# Pairing a strand and a helix with a dehydrogenase surface: a minibinder case study

The target was 15-hydroxyprostaglandin dehydrogenase [NAD(+)]-like isoform X1 from the scorpion *Centruroides sculpturatus*, possibly one domain of it. The binder was a 65-residue minibinder. Every structure and binding effect described here was predicted from structural models; none was measured.

Target sequence: MGKNNGGNGGAVVNVASMAALRPFTLPIYSATKAGVVMFTRCHGQLNYEKSGVKFTCVCPSAINTEMLKNVLTSGGEKMREFVKRNPAIEPSEVAEAIIQLIEEGKPGAVMTVIKGEKNEYVKFTDKMYIK

Starting binder sequence: MKKFRDYFYVSATNNGGGTYTYSITNKKTKREVAIVMHGVSDDTVYISDDVVEAVIEKLMKRMEK

Predicted complex (target, then binder):
């Protein structure tokens, strides 16, 4: 991937989740995804100039897949109400965000993908913790 | 008549620990894009297949400019 693979370096898009950014019912899942976001942010702040590889991250909400359909079919009324409040996005919507990150994203960028909303970059405090 | 294998080398790697990497390399330019899935469950695997196919399709359309 890096400069030793030829060309001008490459791009990595890590797939996290909106659960990384908002409290969710699976705390360990959320913690894991938050780690992915912070890893991406650290890499963007510290290592891009050295490697030539751009790291960015996408945080999608629930994606409409065959697995989601199975959960909705077997799930109870609470799950169906959750989906009404948090509509699923299509895989192509996540893919569009990935393309935006590849083409336009700055190193360390984090983008959200939520049904019916414009894809948005998350704003973080840019101050590194350093001595 | 757009077969993505004519334009891209595509590989999937199980990195272990619930991490999968899909690598898409343009055969002409040699530029590489990696899409990395973390903290895998069964739904993460299904999501990555559908999303990666959509990314490849969008990349092919951008090559037709």
């Amino acid at each position: 991937m890096g400069k030793n693979n030829g060309g001008n370096g490459g791009a990595v898009v890590n797939v996290a989740s909106m659960a990384a950014l908002r409290p969710f019912t699976l705390p360990i899942y959320s913690a894991t995804k938050a780690g992915v976001v912070m890893f991406t942010r650290c890499h963007g702040q510290l290592n891009y100039e050295k490697s030539g590889v751009k790291f960015t991250c996408v945080c999608p909400s629930a994606i409409n897949t065959e697995m989601l359909k199975n959960v909705l079919t077997s799930g109870g009324e609470k799950m169906r109400e959750f989906v009404k409040r948090n509509p699923a996005i299509e895989p192509s919507e996540v893919a569009e965000a990935i393309i935006q990150l590849i083409e336009e994203g700055k190193p360390g960028a984090v983008m959200t993908v939520i049904k019916g909303e414009k894809n948005e970059y998350v704003k973080f405090t840019d101050k590194m913790y350093i001595k | 008549m757009k077969k993505f294998r004519d334009y891209f080398y595509v590989s999937a790697t199980n990195n272990g620990g619930g991490t999968y990497t899909y690598s898409i390399t343009n055969k002409k330019t040699k530029r590489e894009v990696a899409i990395v899935m973390h903290g895998v469950s069964d739904d993460t695997v299904y999501i990555s297949d559908d999303v990666v196919e959509a990314v490849i399709e969008k990349l092919m359309k951008r090559m037709e400019k």

The starting design sat on the target through two elements. Its third strand, residues 32 to 38, ran beside the target strand Gly10–Val15, with backbone hydrogen bonds from binder residues Glu32, Ala34 and Val36. Its second helix lay over target helices: Val51 and Ala54 met Pro91 and Ser92, Val55 and Leu59 met Ala95, Ile98 and Ile99, and Lys58 and Arg62 formed salt bridges with target acids. Each variant below was compared with the reference, meaning the best design so far.

## H38Y + V51I

Binder His38, at the end of the strand, hydrogen-bonded to the target's Asn14 and packed against Asn14 and Val36, while its backbone hydrogen-bonded to Lys33. Val51, on the helix, touched Pro91 and Val94. Against the reference, H38Y + V51I was predicted to be the stronger binder, and both edits were carried forward. Tyr38 and Ile51 kept all these contacts, although Arg62 lost its salt bridge with the target's Glu96. The larger side chains probably filled their sites more fully, but the two edits were not separated.

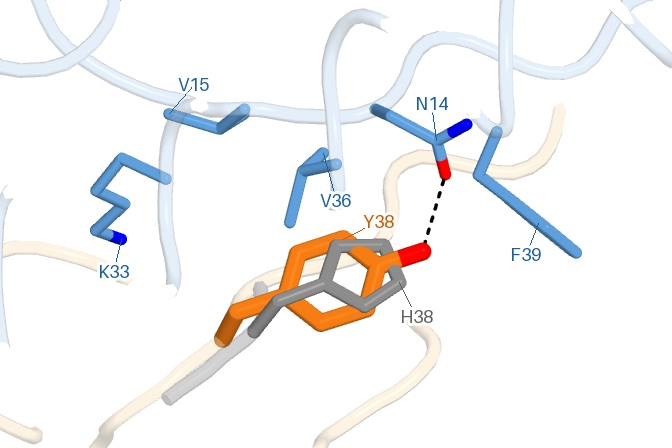
Close-up of H38Y, old side chain gray, new one orange and target residues blue, including Asn14, Lys33 and Val36. These views use one predicted model apiece and draw its polar contacts as dashes; some don't hold up in repeat predictions, and the text doesn't count them.

## Y38Q + V55R + R62K

Tyr38 held the Asn14 site described above. On the helix, Val55 packed against the target's Ala95 and Ile98, and Arg62 packed on Ile99 and Glu103 and paired with Glu103. It was Y38Q + V55R + R62K that was evaluated, and the model predicted a far looser binder than the reference, which stayed unchanged. The predicted pose was too uncertain for new contacts to be read. Placing a charged arginine where valine had met Ala95 and Ile98 may have contributed, but the edits came as a set.

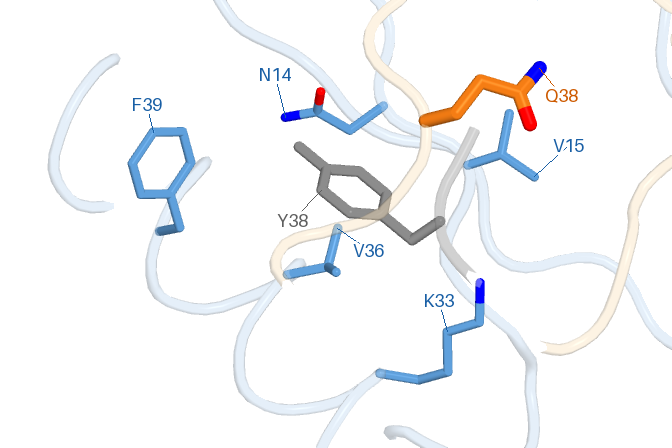
Close-up of Y38Q beside the target's Asn14, Lys33 and Val36.

## Y46K + I51V + R62W

Tyr46, early in the helix, made only glancing contact with the target's Glu66 and Met67. Ile51 lay on Pro91 and Val94, and Arg62 on Ile99 and Glu103, with a salt bridge to Glu103. Given Y46K + I51V + R62W, the binder was predicted to bind the target worse, so the reference stood. Lys46 found no lasting contact, Val51 kept both of its partners, and Trp62 kept its packing but, being uncharged, lost the salt bridge. That lost charge pairing is a plausible part of the cause.

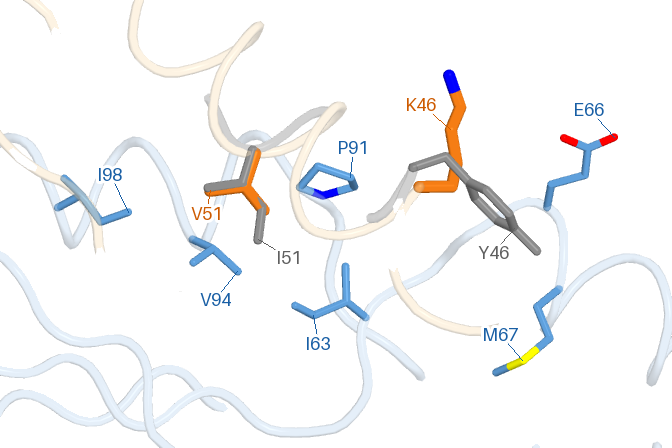
Close-up of Y46K and I51V near the target's Glu66, Met67, Pro91 and Val94.

## V33I + A34V

These neighbors lay mid-strand. Val33 packed on the target's Ile102; Ala34 packed on Val12 and exchanged backbone hydrogen bonds with Ala11 and Val13. Incorporating V33I + A34V was predicted to boost affinity, and both edits joined the reference. Ile33 stayed on Ile102, while Val34 kept its backbone bonds and added packing on Met1. Arg62 also regained its salt bridge with Glu96. Greater nonpolar bulk against nonpolar target residues is the likely reason, shared between two edits that were not tested apart.

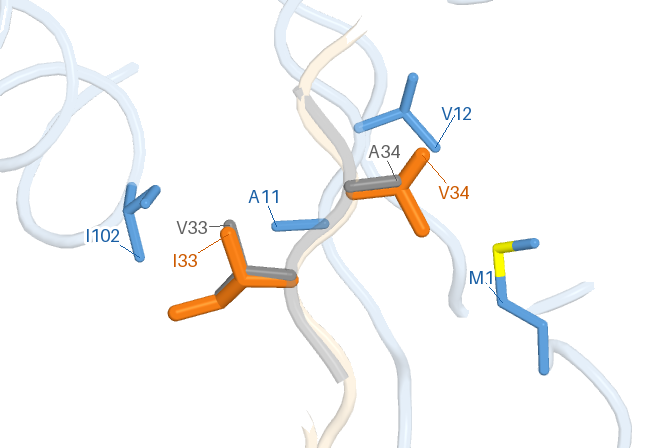
Close-up of V33I and A34V against the target's Met1, Ala11, Val12 and Ile102.

## T44E + K58R

Thr44, in the loop before the helix, had no lasting target contact. Lys58, on the helix, packed on the target's Ser92, Ala95, Glu96 and Ile99 and formed a salt bridge with Glu96. Model output for T44E + K58R was predicted binding about equal to the reference, which was kept. Glu44 now packed on Met67. Arg58 retained the salt bridge and its packing on Ala95 and Ile99, but Arg62 lost its own bridge to Glu96. Keeping a positive charge at 58 probably helped preserve binding.

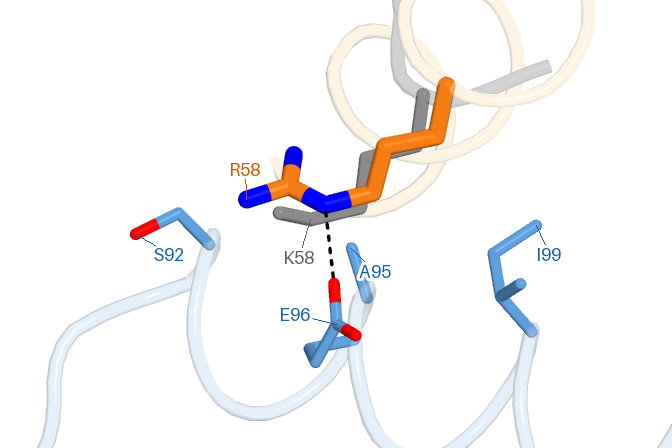
Close-up of K58R by the target's Ser92, Ala95, Glu96 and Ile99.

## D6E + K58R

Asp6, in the first helix, did not touch the target; Lys58 was again the residue facing Ser92, Ala95, Glu96 and Ile99. In terms of predicted binding, D6E + K58R was neither a clear gain nor a clear loss relative to the reference, which did not change. Glu6 still made no contact. Arg58 repeated its earlier pattern, keeping the Glu96 salt bridge while Arg62 lost one. Both edits preserved charge, which fits the small effect.

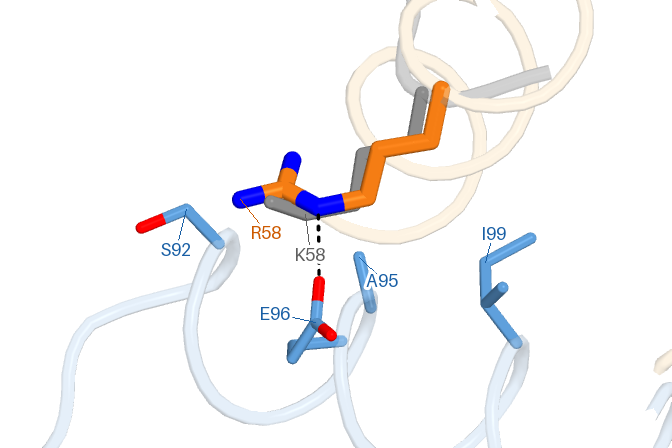
Close-up of K58R, tested here with D6E, near the target's Ala95, Glu96 and Ile99.

## Y38H + I56V + K58Q

This variant restored the original histidine at 38, trimmed Ile56, a helix residue without target contact, and replaced Lys58, which paired with the target's Glu96. Against the reference, Y38H + I56V + K58Q was predicted to be weaker and was not adopted. His38 kept every contact of Tyr38. Gln58 hydrogen-bonded through its side chain to the backbone of Ser92, but being neutral it could not form a salt bridge; Arg62 also lost its bridge to Glu96 and its packing on Glu103. Weaker charge pairing may explain the decline, though His38 could have contributed.

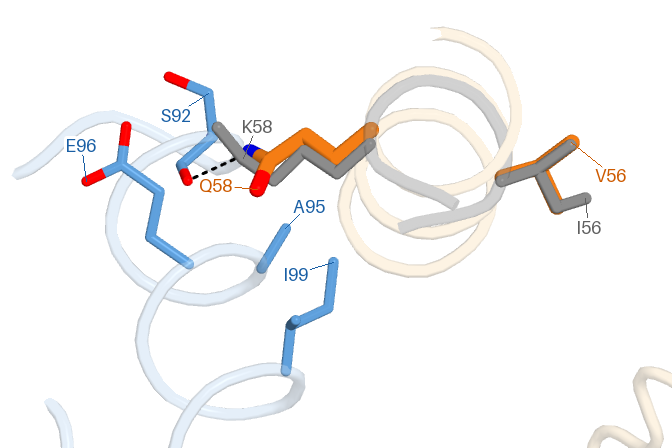
Close-up of I56V and K58Q, with the target's Ser92, Ala95, Glu96 and Ile99.

## I35A + V36A

Ile35 packed on the target's Ile98. Next to it, Val36 made backbone hydrogen bonds with Val13 and Val15. It was I35A + V36A that was evaluated, and the result was predicted to be a far looser binder than the reference, which remained in place. No dependable pose emerged, so the new contacts are unknown. Loss of nonpolar bulk at the center of the strand is the likely problem, but the pair does not show which position mattered more.

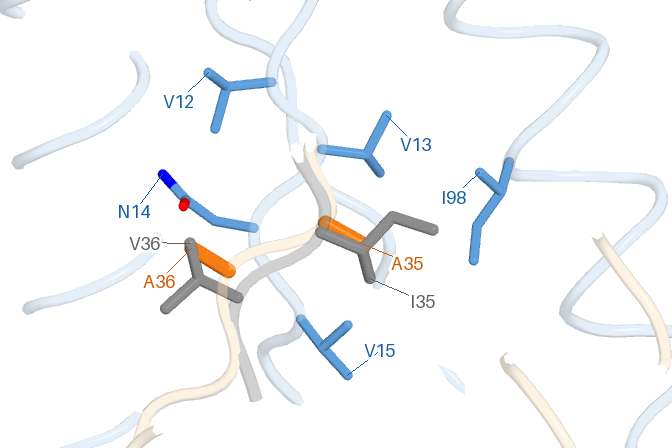
Close-up of I35A and V36A by the target's Val13, Asn14, Val15 and Ile98.

## E32A + I47T + I51S

Glu32 met the target's Ala11 through its backbone. Ile47 packed on Ile63 and Thr65, and Ile51 on Pro91 and Val94. If the binder was given E32A + I47T + I51S, it was predicted to bind far worse, and the reference was retained. The pose was again too uncertain to interpret. Two helix residues had become smaller and more polar where the target offered mostly nonpolar partners, a probable cause, although the share of each edit is unknown.

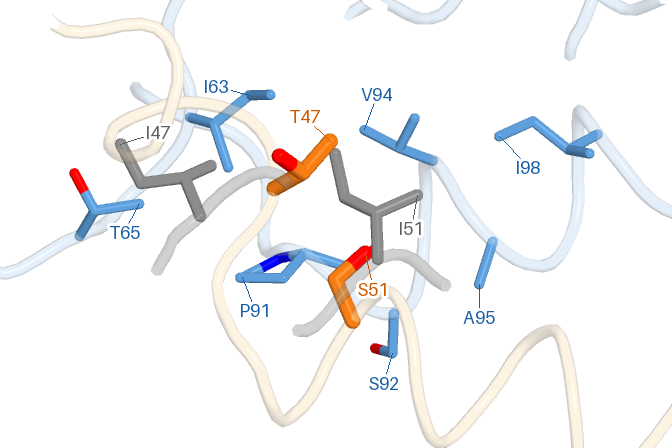
Close-up of I47T and I51S near the target's Ile63, Thr65, Pro91 and Val94.

## R31F + I47A

Arg31, at the start of the strand, only grazed the target's Gly9 and Ile102; Ile47 packed on Ile63 and Thr65. Incorporating R31F + I47A was predicted to leave affinity about the same, so the reference carried on. Phe31 packed on Gly9, Gly10 and Ala11, whereas Ala47 kept only Ile63. Binder Asp42 also gained a hydrogen bond to Tyr29 and a salt bridge with Lys33. Phenylalanine's added contact may have offset the smaller side chain at 47.

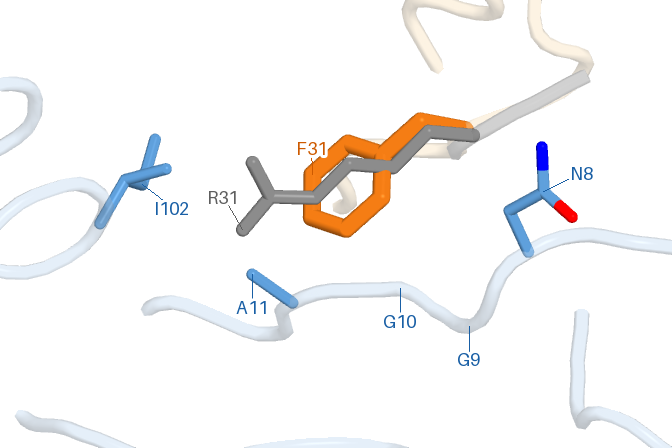
Close-up of R31F over the target's Gly9, Gly10 and Ala11.

## I47L + D50Q + K58I

All three edits were on the helix. Ile47 touched the target's Ile63 and Thr65, Asp50 touched Pro91, and Lys58 paired with Glu96. Model output for I47L + D50Q + K58I was predicted binding much like the reference's, and nothing was carried forward. Leu47 and Gln50 kept their partners. Ile58 still packed on Ala95, Glu96 and Ile99 but lost the salt bridge, and Arg62 lost its listed contacts. The contacts alone do not explain why binding held; Ile58's nonpolar packing may have compensated in part.

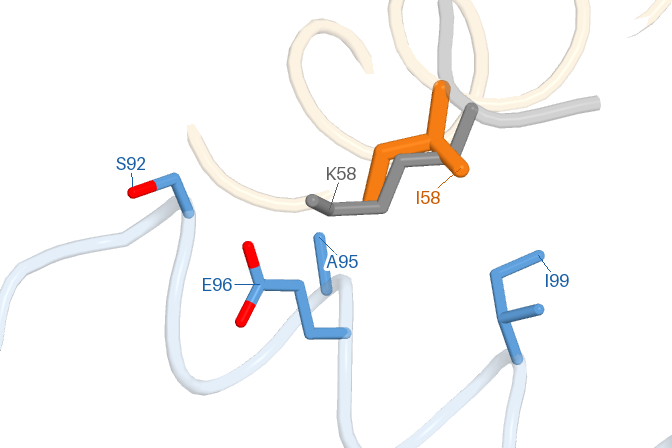
Close-up of K58I beside the target's Ala95, Glu96 and Ile99.

## I35F + V36Y

Ile35 packed on the target's Ile98, and Val36 was tied by its backbone to Val13 and Val15. In terms of predicted binding, I35F + V36Y was a large step backward from the reference, which was kept. Yet Phe35 still packed on Ile98, and Tyr36 preserved both backbone bonds. The contacts therefore do not account for the loss; large aromatic rings may simply have been too bulky for these adjacent positions.

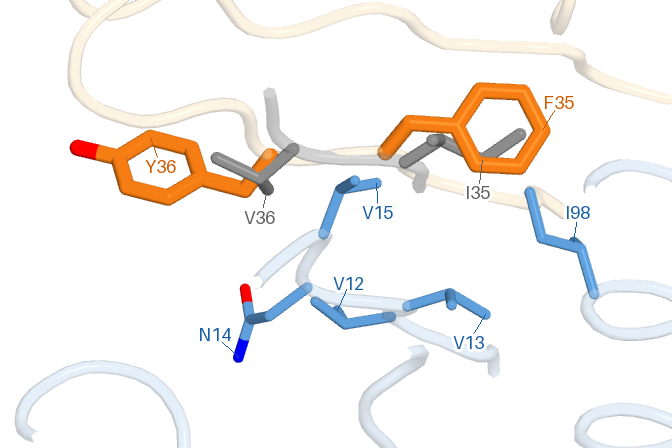
Close-up of I35F and V36Y around the target's Val13, Val15 and Ile98.

## I33L + I35Q

Both residues packed on nonpolar target side chains: Ile33 on Ile102 and Ile35 on Ile98. Against the reference, I33L + I35Q was predicted to be far weaker, and it was set aside. No reliable pose was available. Glutamine's polarity probably suited the Ile98 site poorly, while the contribution of the milder leucine edit cannot be told.

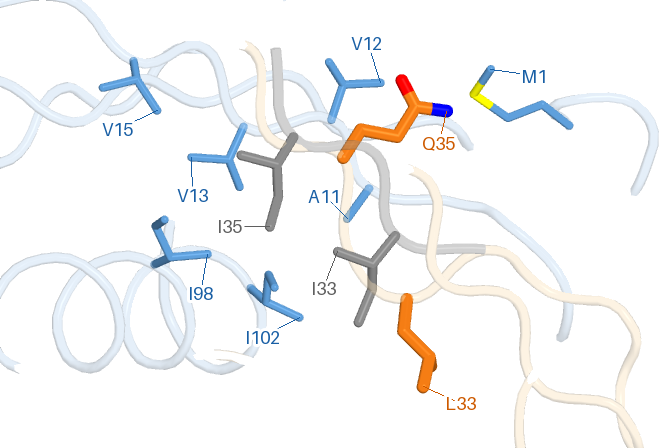
Close-up of I33L and I35Q, the variant laid onto the earlier design's pose near the target's Ile98 and Ile102.

## I33F + V36Q

Ile33 packed on the target's Ile102, and Val36 made its backbone bonds with Val13 and Val15. It was I33F + V36Q that was evaluated, and the variant was predicted to be a looser binder than the reference, which stood. Phe33 stayed on Ile102; Gln36 kept the backbone bonds and added packing on Asn14. The listed contacts do not explain the loss, though phenylalanine's size or glutamine's polarity may have been unfavorable.

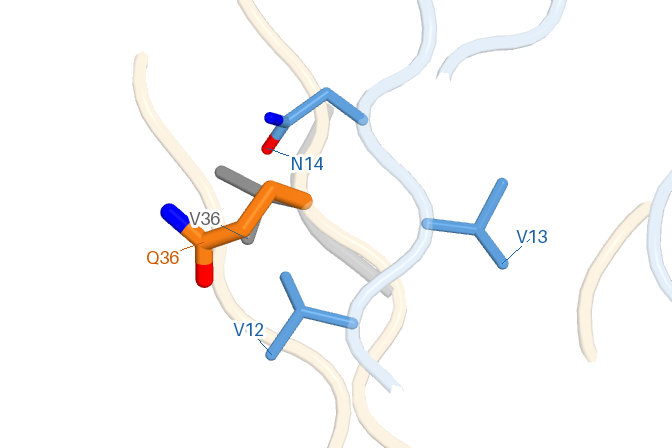
Close-up of V36Q by the target's Val12, Val13 and Asn14.

## Y38D + K58Y + R62H

Tyr38 bonded to and packed on the target's Asn14, Lys58 paired with Glu96, and Arg62 paired with both Glu96 and Glu103. If the binder was given Y38D + K58Y + R62H, it was predicted to bind far worse, leaving the reference as it was. Asp38 kept only the backbone bond to Lys33, Tyr58 kept only Ile99, and His62 found no stable contact. The loss of both salt-bridging side chains offers a likely, though partial, explanation.

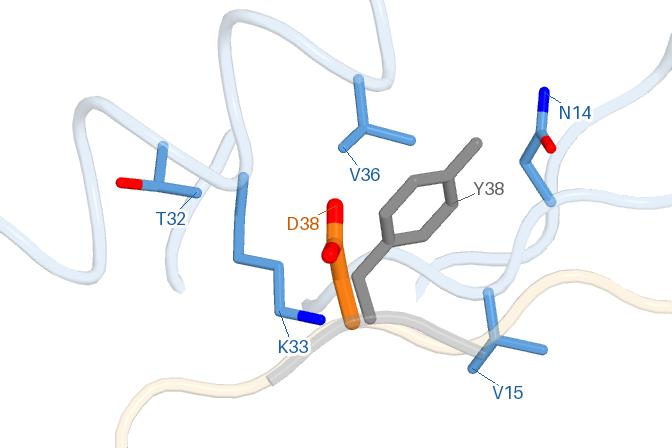
Close-up of Y38D near the target's Asn14, Lys33 and Val36.

## D50R + A54L + K58R

Along the helix, Asp50 touched the target's Pro91, Ala54 touched Ser92, and Lys58 packed around and paired with Glu96. Incorporating D50R + A54L + K58R was predicted to boost affinity, and all three edits entered the reference. Arg50 stayed on Pro91, Leu54 reached Pro91 as well as Ser92, and Arg58 kept its salt bridge. Leucine's greater nonpolar bulk is a reasonable explanation, but D50R was not isolated from it.

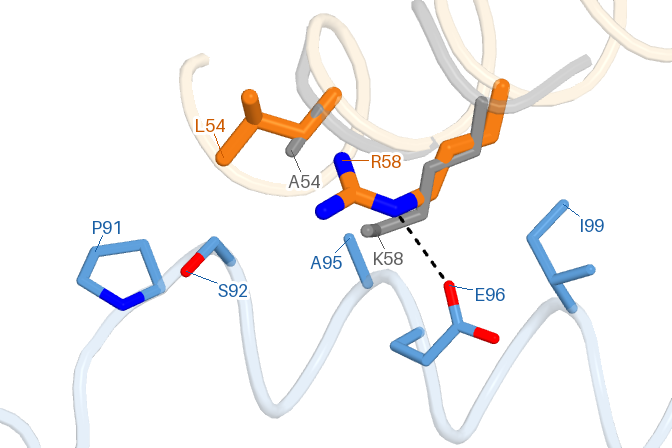
Close-up of A54L and K58R by the target's Pro91, Ser92, Ala95 and Glu96.

## G39D + S41P

These edits fell in the loop after the strand. Gly39 barely reached the target's Lys33, and Ser41 had no lasting contact. Model output for G39D + S41P was predicted binding about the same as the reference's, so the reference persisted. Asp39 made only slight contact with Tyr29, Thr32 and Lys33, and Pro41 made none. With so little contact before or after, a small effect was unsurprising.

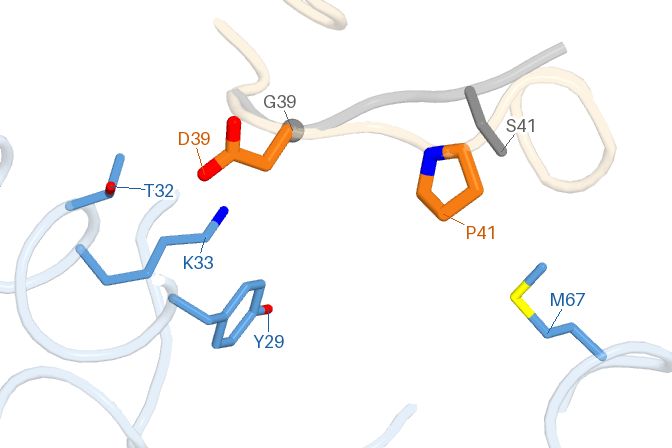
Close-up of G39D and S41P near the target's Tyr29, Thr32 and Lys33.

## K30R + R31Q + E32D

At the start of the strand, Lys30 had no lasting contact, Arg31 grazed the target's Asn8 and Gly9, and Glu32 bonded to Ala11 through its backbone. In terms of predicted binding, K30R + R31Q + E32D was neither a clear gain nor a clear loss relative to the reference, which was unchanged. Arg30 brushed Asn8, Gln31 packed on it, and Asp32 kept the backbone bond while packing on Met1. The preserved backbone link may have helped hold binding steady.

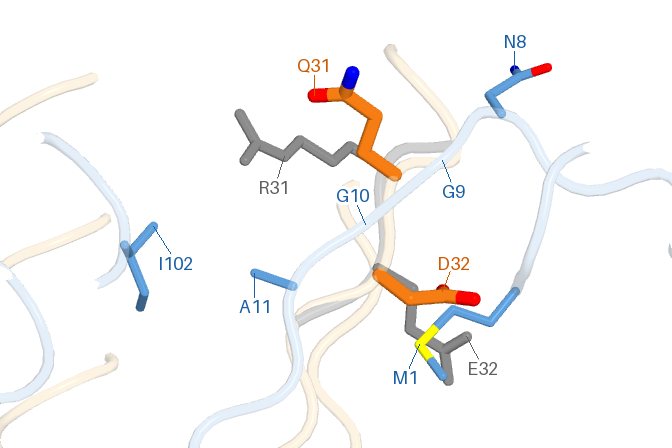
Close-up of R31Q and E32D beside the target's Met1, Asn8 and Ala11.

## The final design

The best design overall was the reference containing H38Y + V51I + V33I + A34V + D50R + A54L + K58R. It was predicted to bind far better than the starting design, with a confidently modelled interface.

Final binder sequence: MKKFRDYFYVSATNNGGGTYTYSITNKKTKREIVIVMYGVSDDTVYISDRIVELVIERLMKRMEK

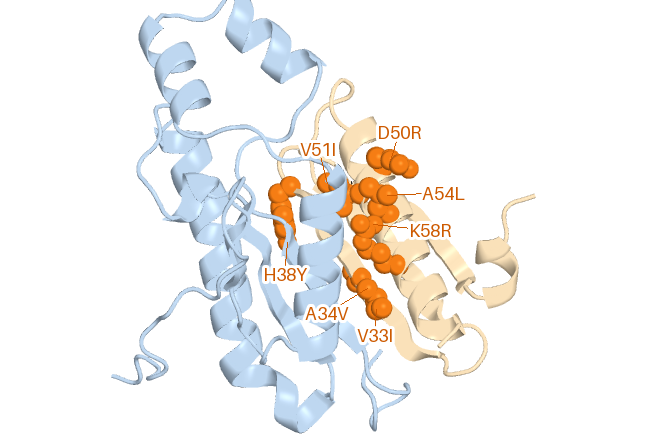
The whole final complex, with the target pale blue, the binder pale orange and the side chains changed from the start shown as orange spheres.

## What this target wants from a binder

The predictions favor a strand that pairs with the target's Gly10–Val15 edge and carries compact, branched nonpolar side chains. Isoleucine at 33 and valine at 34 suited Ile102, Val12 and Met1. Position 35, facing Ile98, looked least tolerant: variants with alanine, phenylalanine or glutamine there were all predicted far worse, though always with a neighboring edit. Valine at 36 is also the safer choice. At 38, tyrosine is favored for Asn14 and Val36; glutamine and aspartate appeared only in much weaker variants.

On the helix, the predictions favor nonpolar side chains at 47, 51, 54 and 55, facing Ile63, Pro91, Val94, Ala95 and Ile98. Position 47 accepted leucine or alanine in variants that held steady, while small polar replacements at 47 and 51 together accompanied a large loss. Arginine at 50 belonged to a successful set but was never isolated.

Positive charge suits the target's acidic Glu96 and Glu103. Arginine at 62 is the cautious choice, since every variant replacing it fared worse, always alongside other edits. Lysine or arginine works at 58, although isoleucine was tolerated in one combination, so that salt bridge does not seem essential. The loop at 39 and 41 and the strand's start at 30 and 31 appear freer to vary. The main things to avoid are polar or oversized side chains in the middle of the strand and loss of positive charge at the helix's far end.